Biochemist: The target is an integron protein from an unclassified Methylobacterium, possibly just one domain of it: MNVPILMRGAIGEDACSETGKVIEVDPGIESFLPVQSGPGETPFREIGRLHNGDAVKVCEKIGPWIGIVYGSAPLGCRTTILVPVEQAYTGPCDHGWIMARNVNIDTK

The starting nanobody, numbered sequentially, is: QVQLQESGGGLVQAGGSLRLSCAASGSISRIIIMGWYRQAPGKQREFVAISFRGETFYAGSVKGRFTISRDNAKNTVYLQMNSLEPEDTAVYYCNVLDRYYGYWGQGTQVTVSA

In silico complex, binder last:
Amino acid sequence: MNVPILMRGAIGEDACSETGKVIEVDPGIESFLPVQSGPGETPFREIGRLHNGDAVKVCEKIGPWIGIVYGSAPLGCRTTILVPVEQAYTGPCDHGWIMARNVNIDTK
Amino acid sequence: QVQLQESGGGLVQAGGSLRLSCAASGSISRIIIMGWYRQAPGKQREFVAISFRGETFYAGSVKGRFTISRDNAKNTVYLQMNSLEPEDTAVYYCNVLDRYYGYWGQGTQVTVSA
Repeated sequence: MNVPILMRGAIGEDACSETGKVIEVDPGIESFLPVQSGPGETPFREIGRLHNGDAVKVCEKIGPWIGIVYGSAPLGCRTTILVPVEQAYTGPCDHGWIMARNVNIDTK
Repeated sequence: QVQLQESGGGLVQAGGSLRLSCAASGSISRIIIMGWYRQAPGKQREFVAISFRGETFYAGSVKGRFTISRDNAKNTVYLQMNSLEPEDTAVYYCNVLDRYYGYWGQGTQVTVSA
């Protein structure tokens, strides 16, 4: 089951305006953070892996889970666009869900 | 703080039906995700059903027999269980996510006799 990341922004702001870095990945589990296909463990599944220090863009929050966009693409991830109506992320970068506790939000 | 209270469990013969309820109390934001999980003695907790953004998803073993639903006015989520089998015997837990937090109920026992 794959849960799309919904994008929205305040008026005049980018849809995924917050950025951050992955933190507090447990070193006893091969030092990676699983990226989930939805905001939870079961029935969602691992679809990606991140490491401490990896950059993420934060688009959505549901409970203790955040919907993120990560990775890169030749023309960017299209997370810096104005999105006046809530809609699914369909850009070229990777996306998924991780625990909010594993992200340190960059200050602006 | 939010508390979830499950009810509606009990003993039923195979082929019977039960309706589980999960009532939320306290300061709860709009519910985004609701789900039901179950745990039989000596087994790991397993997924039963989830409702998210108007879509529902069921474990293969319960599909077609169980239905998840909600009544937002009462902050209550339901699991209608039909055509029950002895293998459905377990403690059933509701799980609810609002924008900020995830919550678990205390569990309700469902026992299905042959």

All structures and binding effects here are inferred by computation, not observed.

Is the p.Tyr100Met variant a stronger or weaker binder than the starting design, our reference?

Structural biologist: Weaker, in the prediction. The binder's Tyr100, in CDR3, only grazes target Gly63 and Pro64. The methionine variant has no reliable pose, and such faint contacts don't explain the loss.

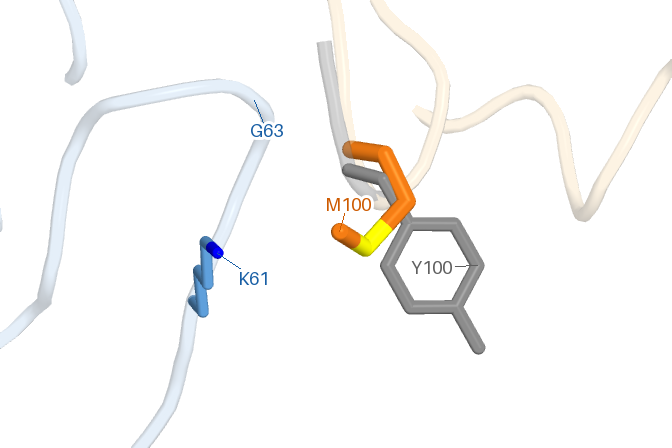
The p.Tyr100Met swap near target Lys61 and Gly63, with the old side chain gray, the new one orange and target residues blue. Only one of the repeated predictions is pictured each time, with dashes for its possible hydrogen bonds; only those that persist from model to model count as bonds in the text.

Biochemist: If p.Ile50Asp were the only difference from the reference, would binding stay the same?

Structural biologist: No, it is predicted to fall sharply. Ile50, in CDR2, rests against target Met1, Pro43 and Phe44. The variant cannot be placed confidently, but burying a carboxylate in that hydrophobic patch is probably costly.

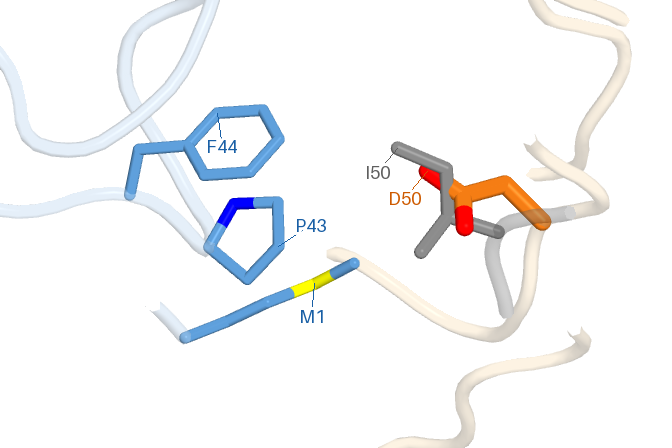
The p.Ile50Asp variant laid onto the earlier pose, with target Met1, Pro43 and Phe44.

Biochemist: What's the effect of p.Ile33Gly/p.Arg53His?

Structural biologist: Negative, and strongly so in the model. Ile33, in CDR1, contacts target Pro39 and Ile62. Arg53, in CDR2, forms a salt bridge with target Glu60, hydrogen-bonds to the Pro4 backbone and leans on Leu6. Glycine removes a side chain, and histidine is short and mostly neutral. The pose becomes uncertain, and either swap could be responsible.

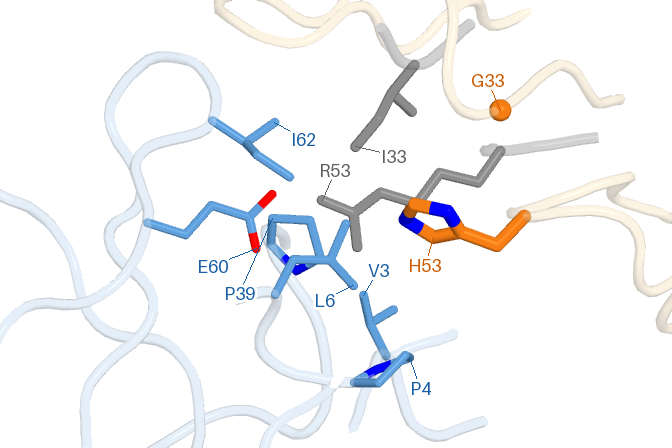
The p.Ile33Gly/p.Arg53His swaps with target Pro4, Leu6, Pro39, Glu60 and Ile62.

Biochemist: Does p.Ile32Asn make a stronger or weaker binder?

Structural biologist: Weaker, as modelled. Ile32, in CDR1, meets Ile62 on a target strand. No dependable pose emerges with asparagine, whose polar amide is presumably a poor partner for that hydrocarbon.

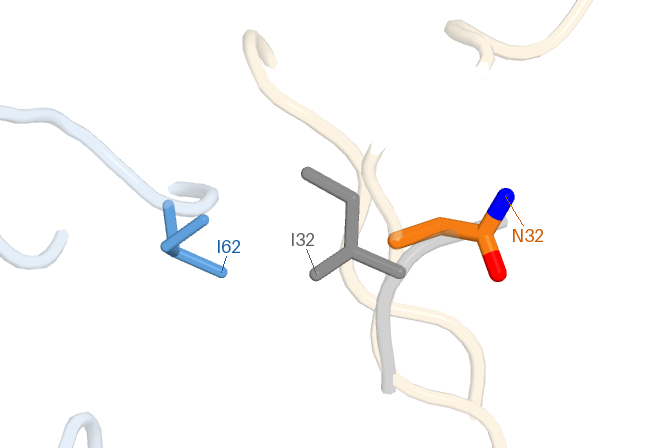
The p.Ile32Asn swap beside target Ile62.

Biochemist: With only p.Tyr100Phe/p.Tyr101His changed, would binding hold steady?

Structural biologist: Yes, it is expected to stay about level. Both CDR3 positions skim target Gly63 and Pro64 before and after, so their hydroxyls seem dispensable. Elsewhere, binder Ile50 loses target Phe44 and binder Phe57 loses target Pro43, without evident cost. The reference stays.

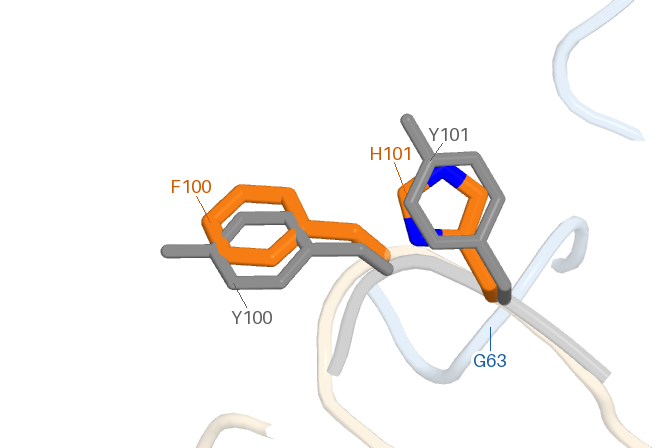
The p.Tyr100Phe/p.Tyr101His swaps near target Gly63.

Biochemist: And the effect of p.Arg53Leu alone?

Structural biologist: Negative, by prediction. Leucine can neither pair with target Glu60 nor donate a side-chain hydrogen bond to the Pro4 backbone. The variant's placement is unclear, but the loss suggests that this site needs more than hydrophobic contact.

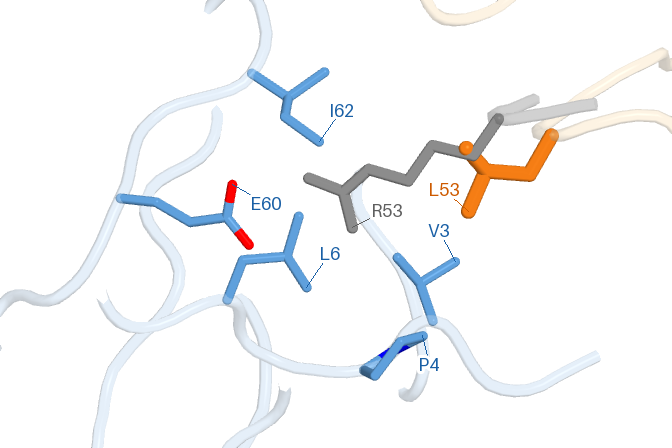
The p.Arg53Leu swap with target Pro4, Leu6 and Glu60.

Biochemist: Is p.Phe52Ile stronger or weaker than the reference?

Structural biologist: Stronger in the prediction, so it becomes the reference. Phe52, in CDR2, touches target Val3, Pro39 and Ile62. Isoleucine keeps Val3 and trades the other two for Phe44. A smaller, branched side chain may fit between these hydrophobic target loops better than a flat ring.

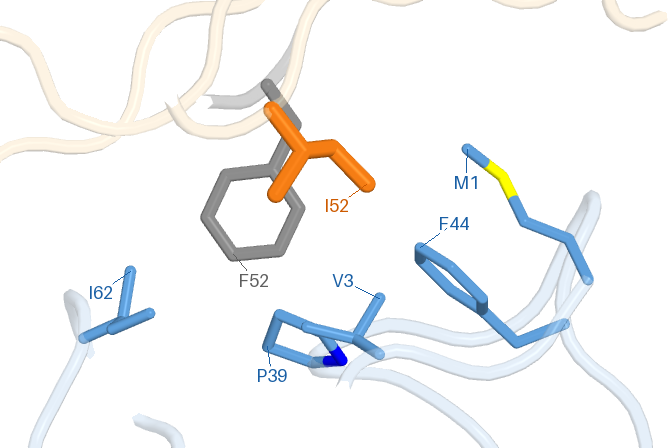
The p.Phe52Ile swap among target Val3, Pro39, Phe44 and Ile62.

Biochemist: If p.Arg99Thr were the only difference, would binding remain the same?

Structural biologist: Yes, computed binding is about equal, and we keep arginine. This CDR3 residue makes a backbone-to-backbone hydrogen bond with target Gly63, which threonine makes too.

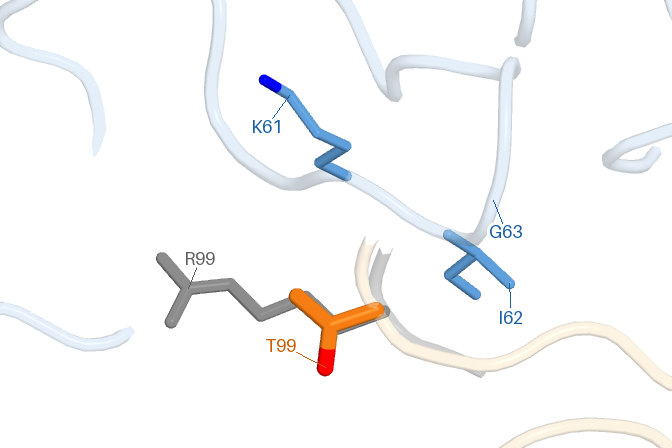
The p.Arg99Thr swap beside target Lys61, Ile62 and Gly63.

Biochemist: What does p.Ile32Tyr do?

Structural biologist: Its predicted effect is negative. Tyrosine still lies against target Ile62, so the contacts alone don't explain it. Together with the asparagine result, it suggests a preference for a compact, nonpolar side chain.

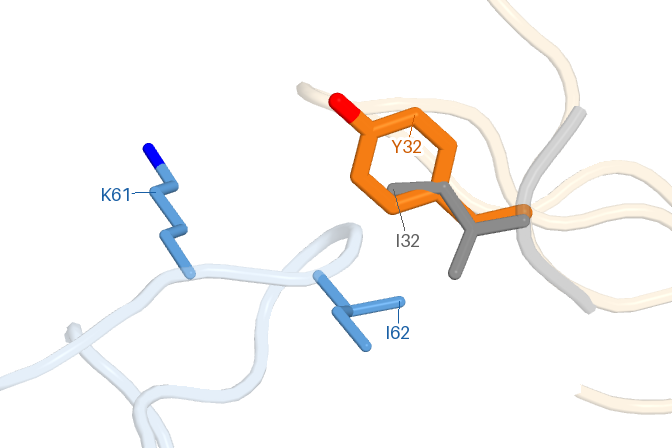
The p.Ile32Tyr swap near target Lys61 and Ile62.

Biochemist: Stronger or weaker with p.Arg53Lys/p.Tyr100Ile?

Structural biologist: Much weaker, as predicted, and without a trustworthy pose. Lysine keeps the charge but lacks arginine's broad guanidinium, so it may not serve target Glu60 and Pro4 together. Yet binder Tyr100, which brushes target Lys61, Gly63 and Pro64, also changes, so we cannot blame lysine alone.

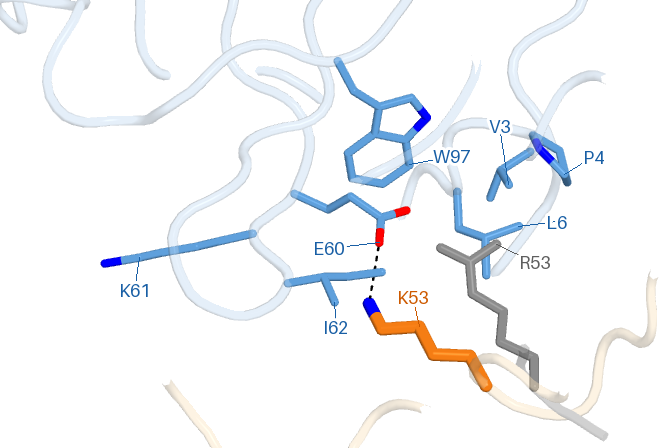
The p.Arg53Lys swap with target Pro4, Leu6, Glu60 and Trp97.

Biochemist: Would p.Ile33Leu/p.Leu97Met leave binding unchanged?

Structural biologist: No, modelled binding increases, and both swaps join the reference. In CDR3, Leu97 reaches only target Ile62, whereas the longer, flexible methionine adds Gly63 and Trp65. Binder Leu33 loosens its contact with target Pro39 and Ile62, while binder Ile52 shifts from target Phe44 to Pro39. Methionine's reach is a plausible cause, but neither swap is tested alone.

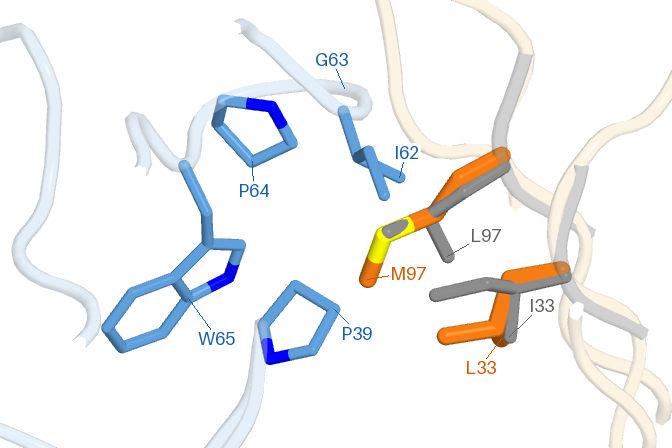
The p.Ile33Leu/p.Leu97Met swaps with target Pro39, Ile62, Gly63 and Trp65.

Biochemist: What's the effect of p.Arg53Asn/p.Arg99Met?

Structural biologist: Strongly negative in the prediction. The short Asn53 loses the salt bridge to target Glu60 and the bond to Pro4, and hardly reaches Val3 and Leu6. Binder Met99 keeps the backbone bond with target Gly63. That points to position 53, though the swaps aren't separated.

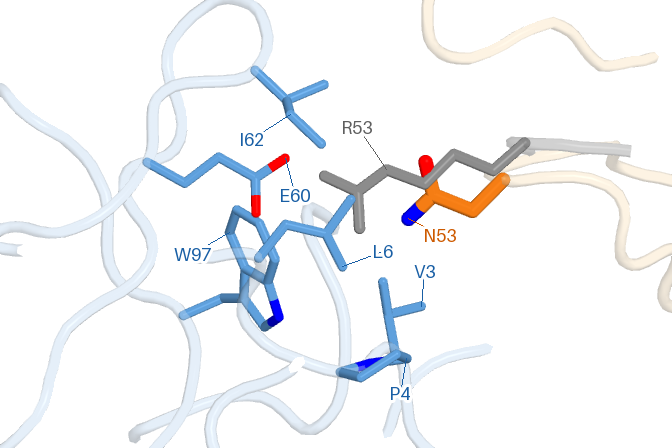
The p.Arg53Asn swap with target Val3, Pro4, Leu6 and Glu60.

Biochemist: Is p.Arg53Phe a stronger or weaker binder?

Structural biologist: Weaker, the model says. The ring nestles against target Val3, Pro4, Leu6 and Ile62, but the salt bridge to Glu60 and the hydrogen bond are gone. Broader packing apparently cannot replace arginine's polar interactions.

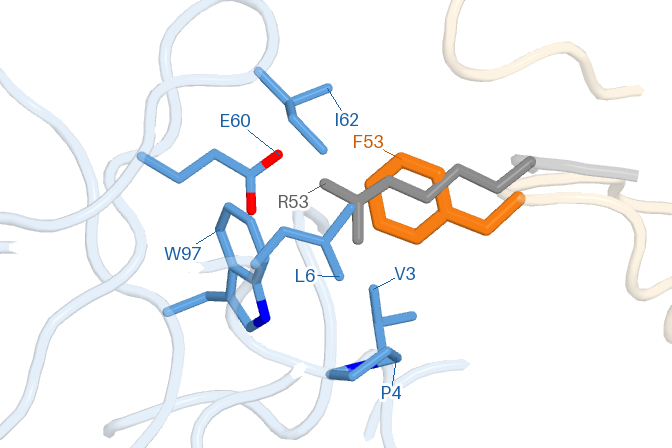
The p.Arg53Phe swap among target Val3, Pro4, Leu6, Glu60 and Ile62.

Biochemist: If only p.Ile50Lys/p.Ile52Leu differed, would binding be the same?

Structural biologist: No, it is expected to decrease. Position 50 still meets target Pro43 and Phe44, and position 52 still meets Val3 and Pro39. Binder Met97 gains target Pro64, but framework Tyr37 loses its hydrogen bond to the target's Thr42 backbone. As with aspartate, a charge at 50 may suit this patch poorly, though leucine could contribute.

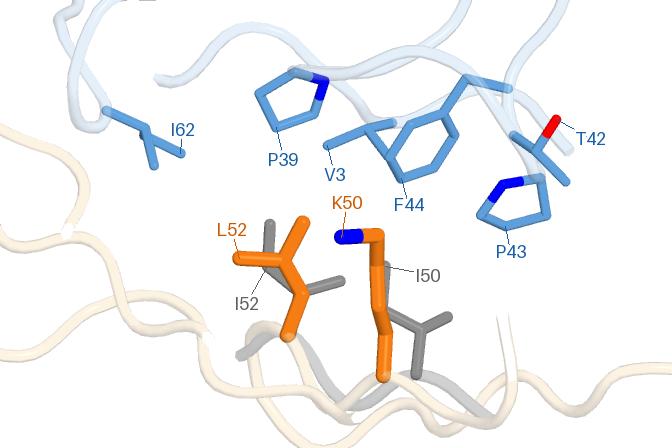
The p.Ile50Lys/p.Ile52Leu swaps with target Val3, Pro39, Thr42, Pro43 and Phe44.

Biochemist: What about p.Tyr100Lys?

Structural biologist: Neutral, as computed, so tyrosine stays. Lysine grazes target Gly63 and Pro64 as tyrosine does, dropping only a faint contact with Lys61. The position seems peripheral, which leaves the methionine result unexplained.

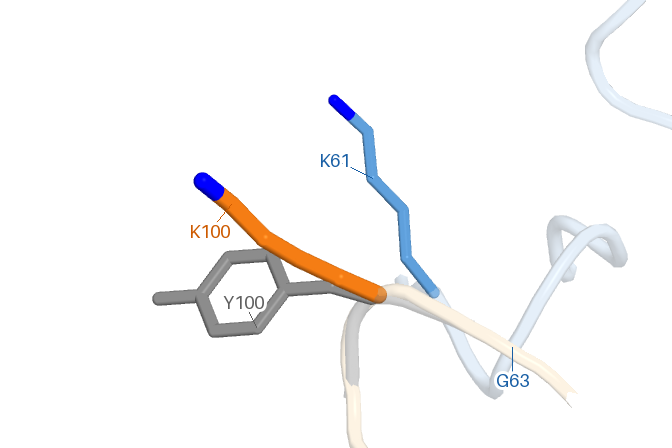
The p.Tyr100Lys swap near target Lys61 and Gly63.

Biochemist: Does p.Tyr58Phe/p.Asp98Arg come out stronger or weaker?

Structural biologist: Far weaker in the prediction. Position 58, in CDR2, has no lasting target contact either way. Position 98, in CDR3, keeps its backbone bond with target Gly63, and binder Tyr100 settles against target Lys61. These contacts don't account for the drop. Reversing a charge beside binder Arg99 might disturb the loop, but neither swap is isolated.

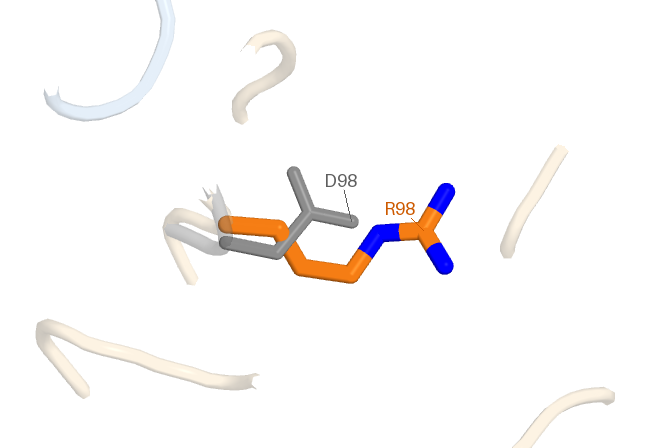
The p.Asp98Arg swap, with no target residue close enough to be drawn.

Biochemist: With p.Phe57Gln as the sole change, would binding stay put?

Structural biologist: No, it is predicted to rise, and this becomes the reference. Phe57, in CDR2, now touches only target Met1. Glutamine keeps that contact, reaches Pro43 and hydrogen-bonds to the Met1 backbone, which the ring cannot do. That likely explains the gain. Meanwhile, binder Arg53 loses its bond to target Pro4, and binder Arg99 is no longer close to the like charge of target Arg8.

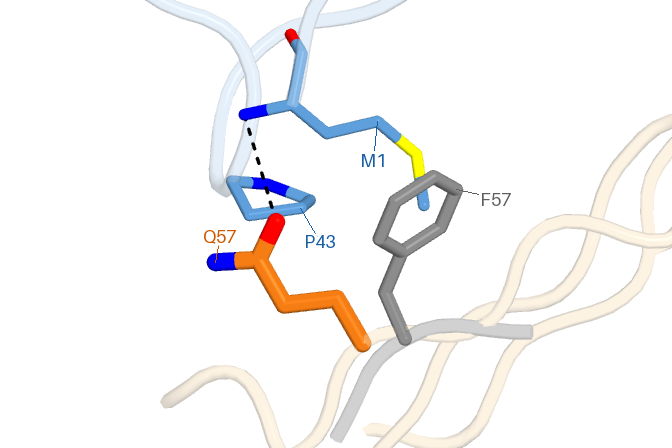
The p.Phe57Gln swap with target Met1 and Pro43.

Biochemist: What's the effect of p.Arg99Thr on this reference?

Structural biologist: Neutral in the model, so arginine remains. The backbone bond with target Gly63 again survives, suggesting that the main chain does the work here.

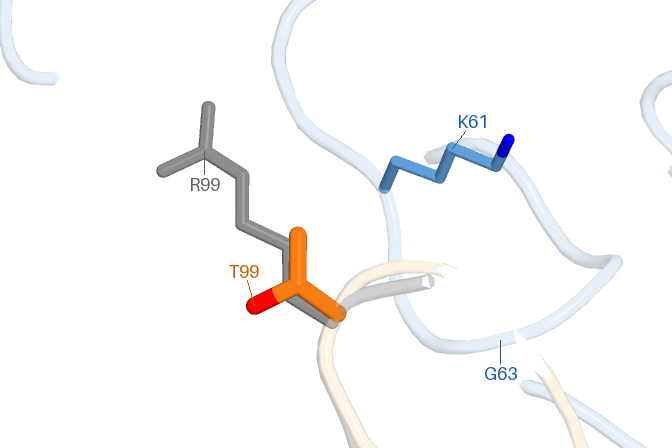
The p.Arg99Thr swap near target Lys61 and Gly63.

Biochemist: Which design is best overall?

Structural biologist: The one carrying p.Ile33Leu/p.Phe52Ile/p.Phe57Gln/p.Leu97Met. It is predicted to bind far better than the start, with a confidently modelled interface.

Its sequence is: QVQLQESGGGLVQAGGSLRLSCAASGSISRIILMGWYRQAPGKQREFVAISIRGETQYAGSVKGRFTISRDNAKNTVYLQMNSLEPEDTAVYYCNVMDRYYGYWGQGTQVTVSA

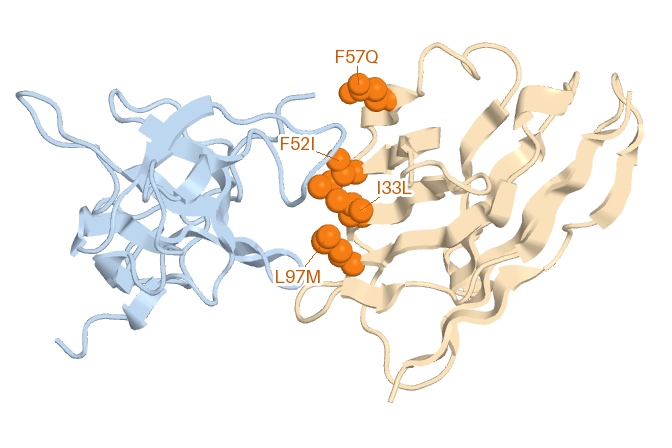
The final complex, with the target pale blue, the binder pale orange and side chains that differ from the start as orange spheres.

Biochemist: So what does this target want from a binder?

Structural biologist: The predictions favor a largely hydrophobic face with a few well-placed polar contacts. Binder Ile32 and Met97 cover target Ile62, with methionine extending to Trp65. Binder Leu33, Phe47, Ile50 and Ile52 spread over the target loops bearing Met1, Val3, Pro39, Pro43 and Phe44, and isoleucine does better than phenylalanine at 52.

For polar contacts, they favor binder Arg53 opposite target Glu60, Gln57 at the target's Met1 backbone and Tyr37 at its Thr42 backbone. The binder's main chain at 98 and 99 bonds to target Gly63. Position 99 accepts threonine, and 100 tolerates some swaps but not all.

The predictions argue against replacing Arg53, charging position 50, or putting a polar or bulky residue at 32. Glycine at 33 and arginine at 98 are also suspect, though each appears only alongside another swap.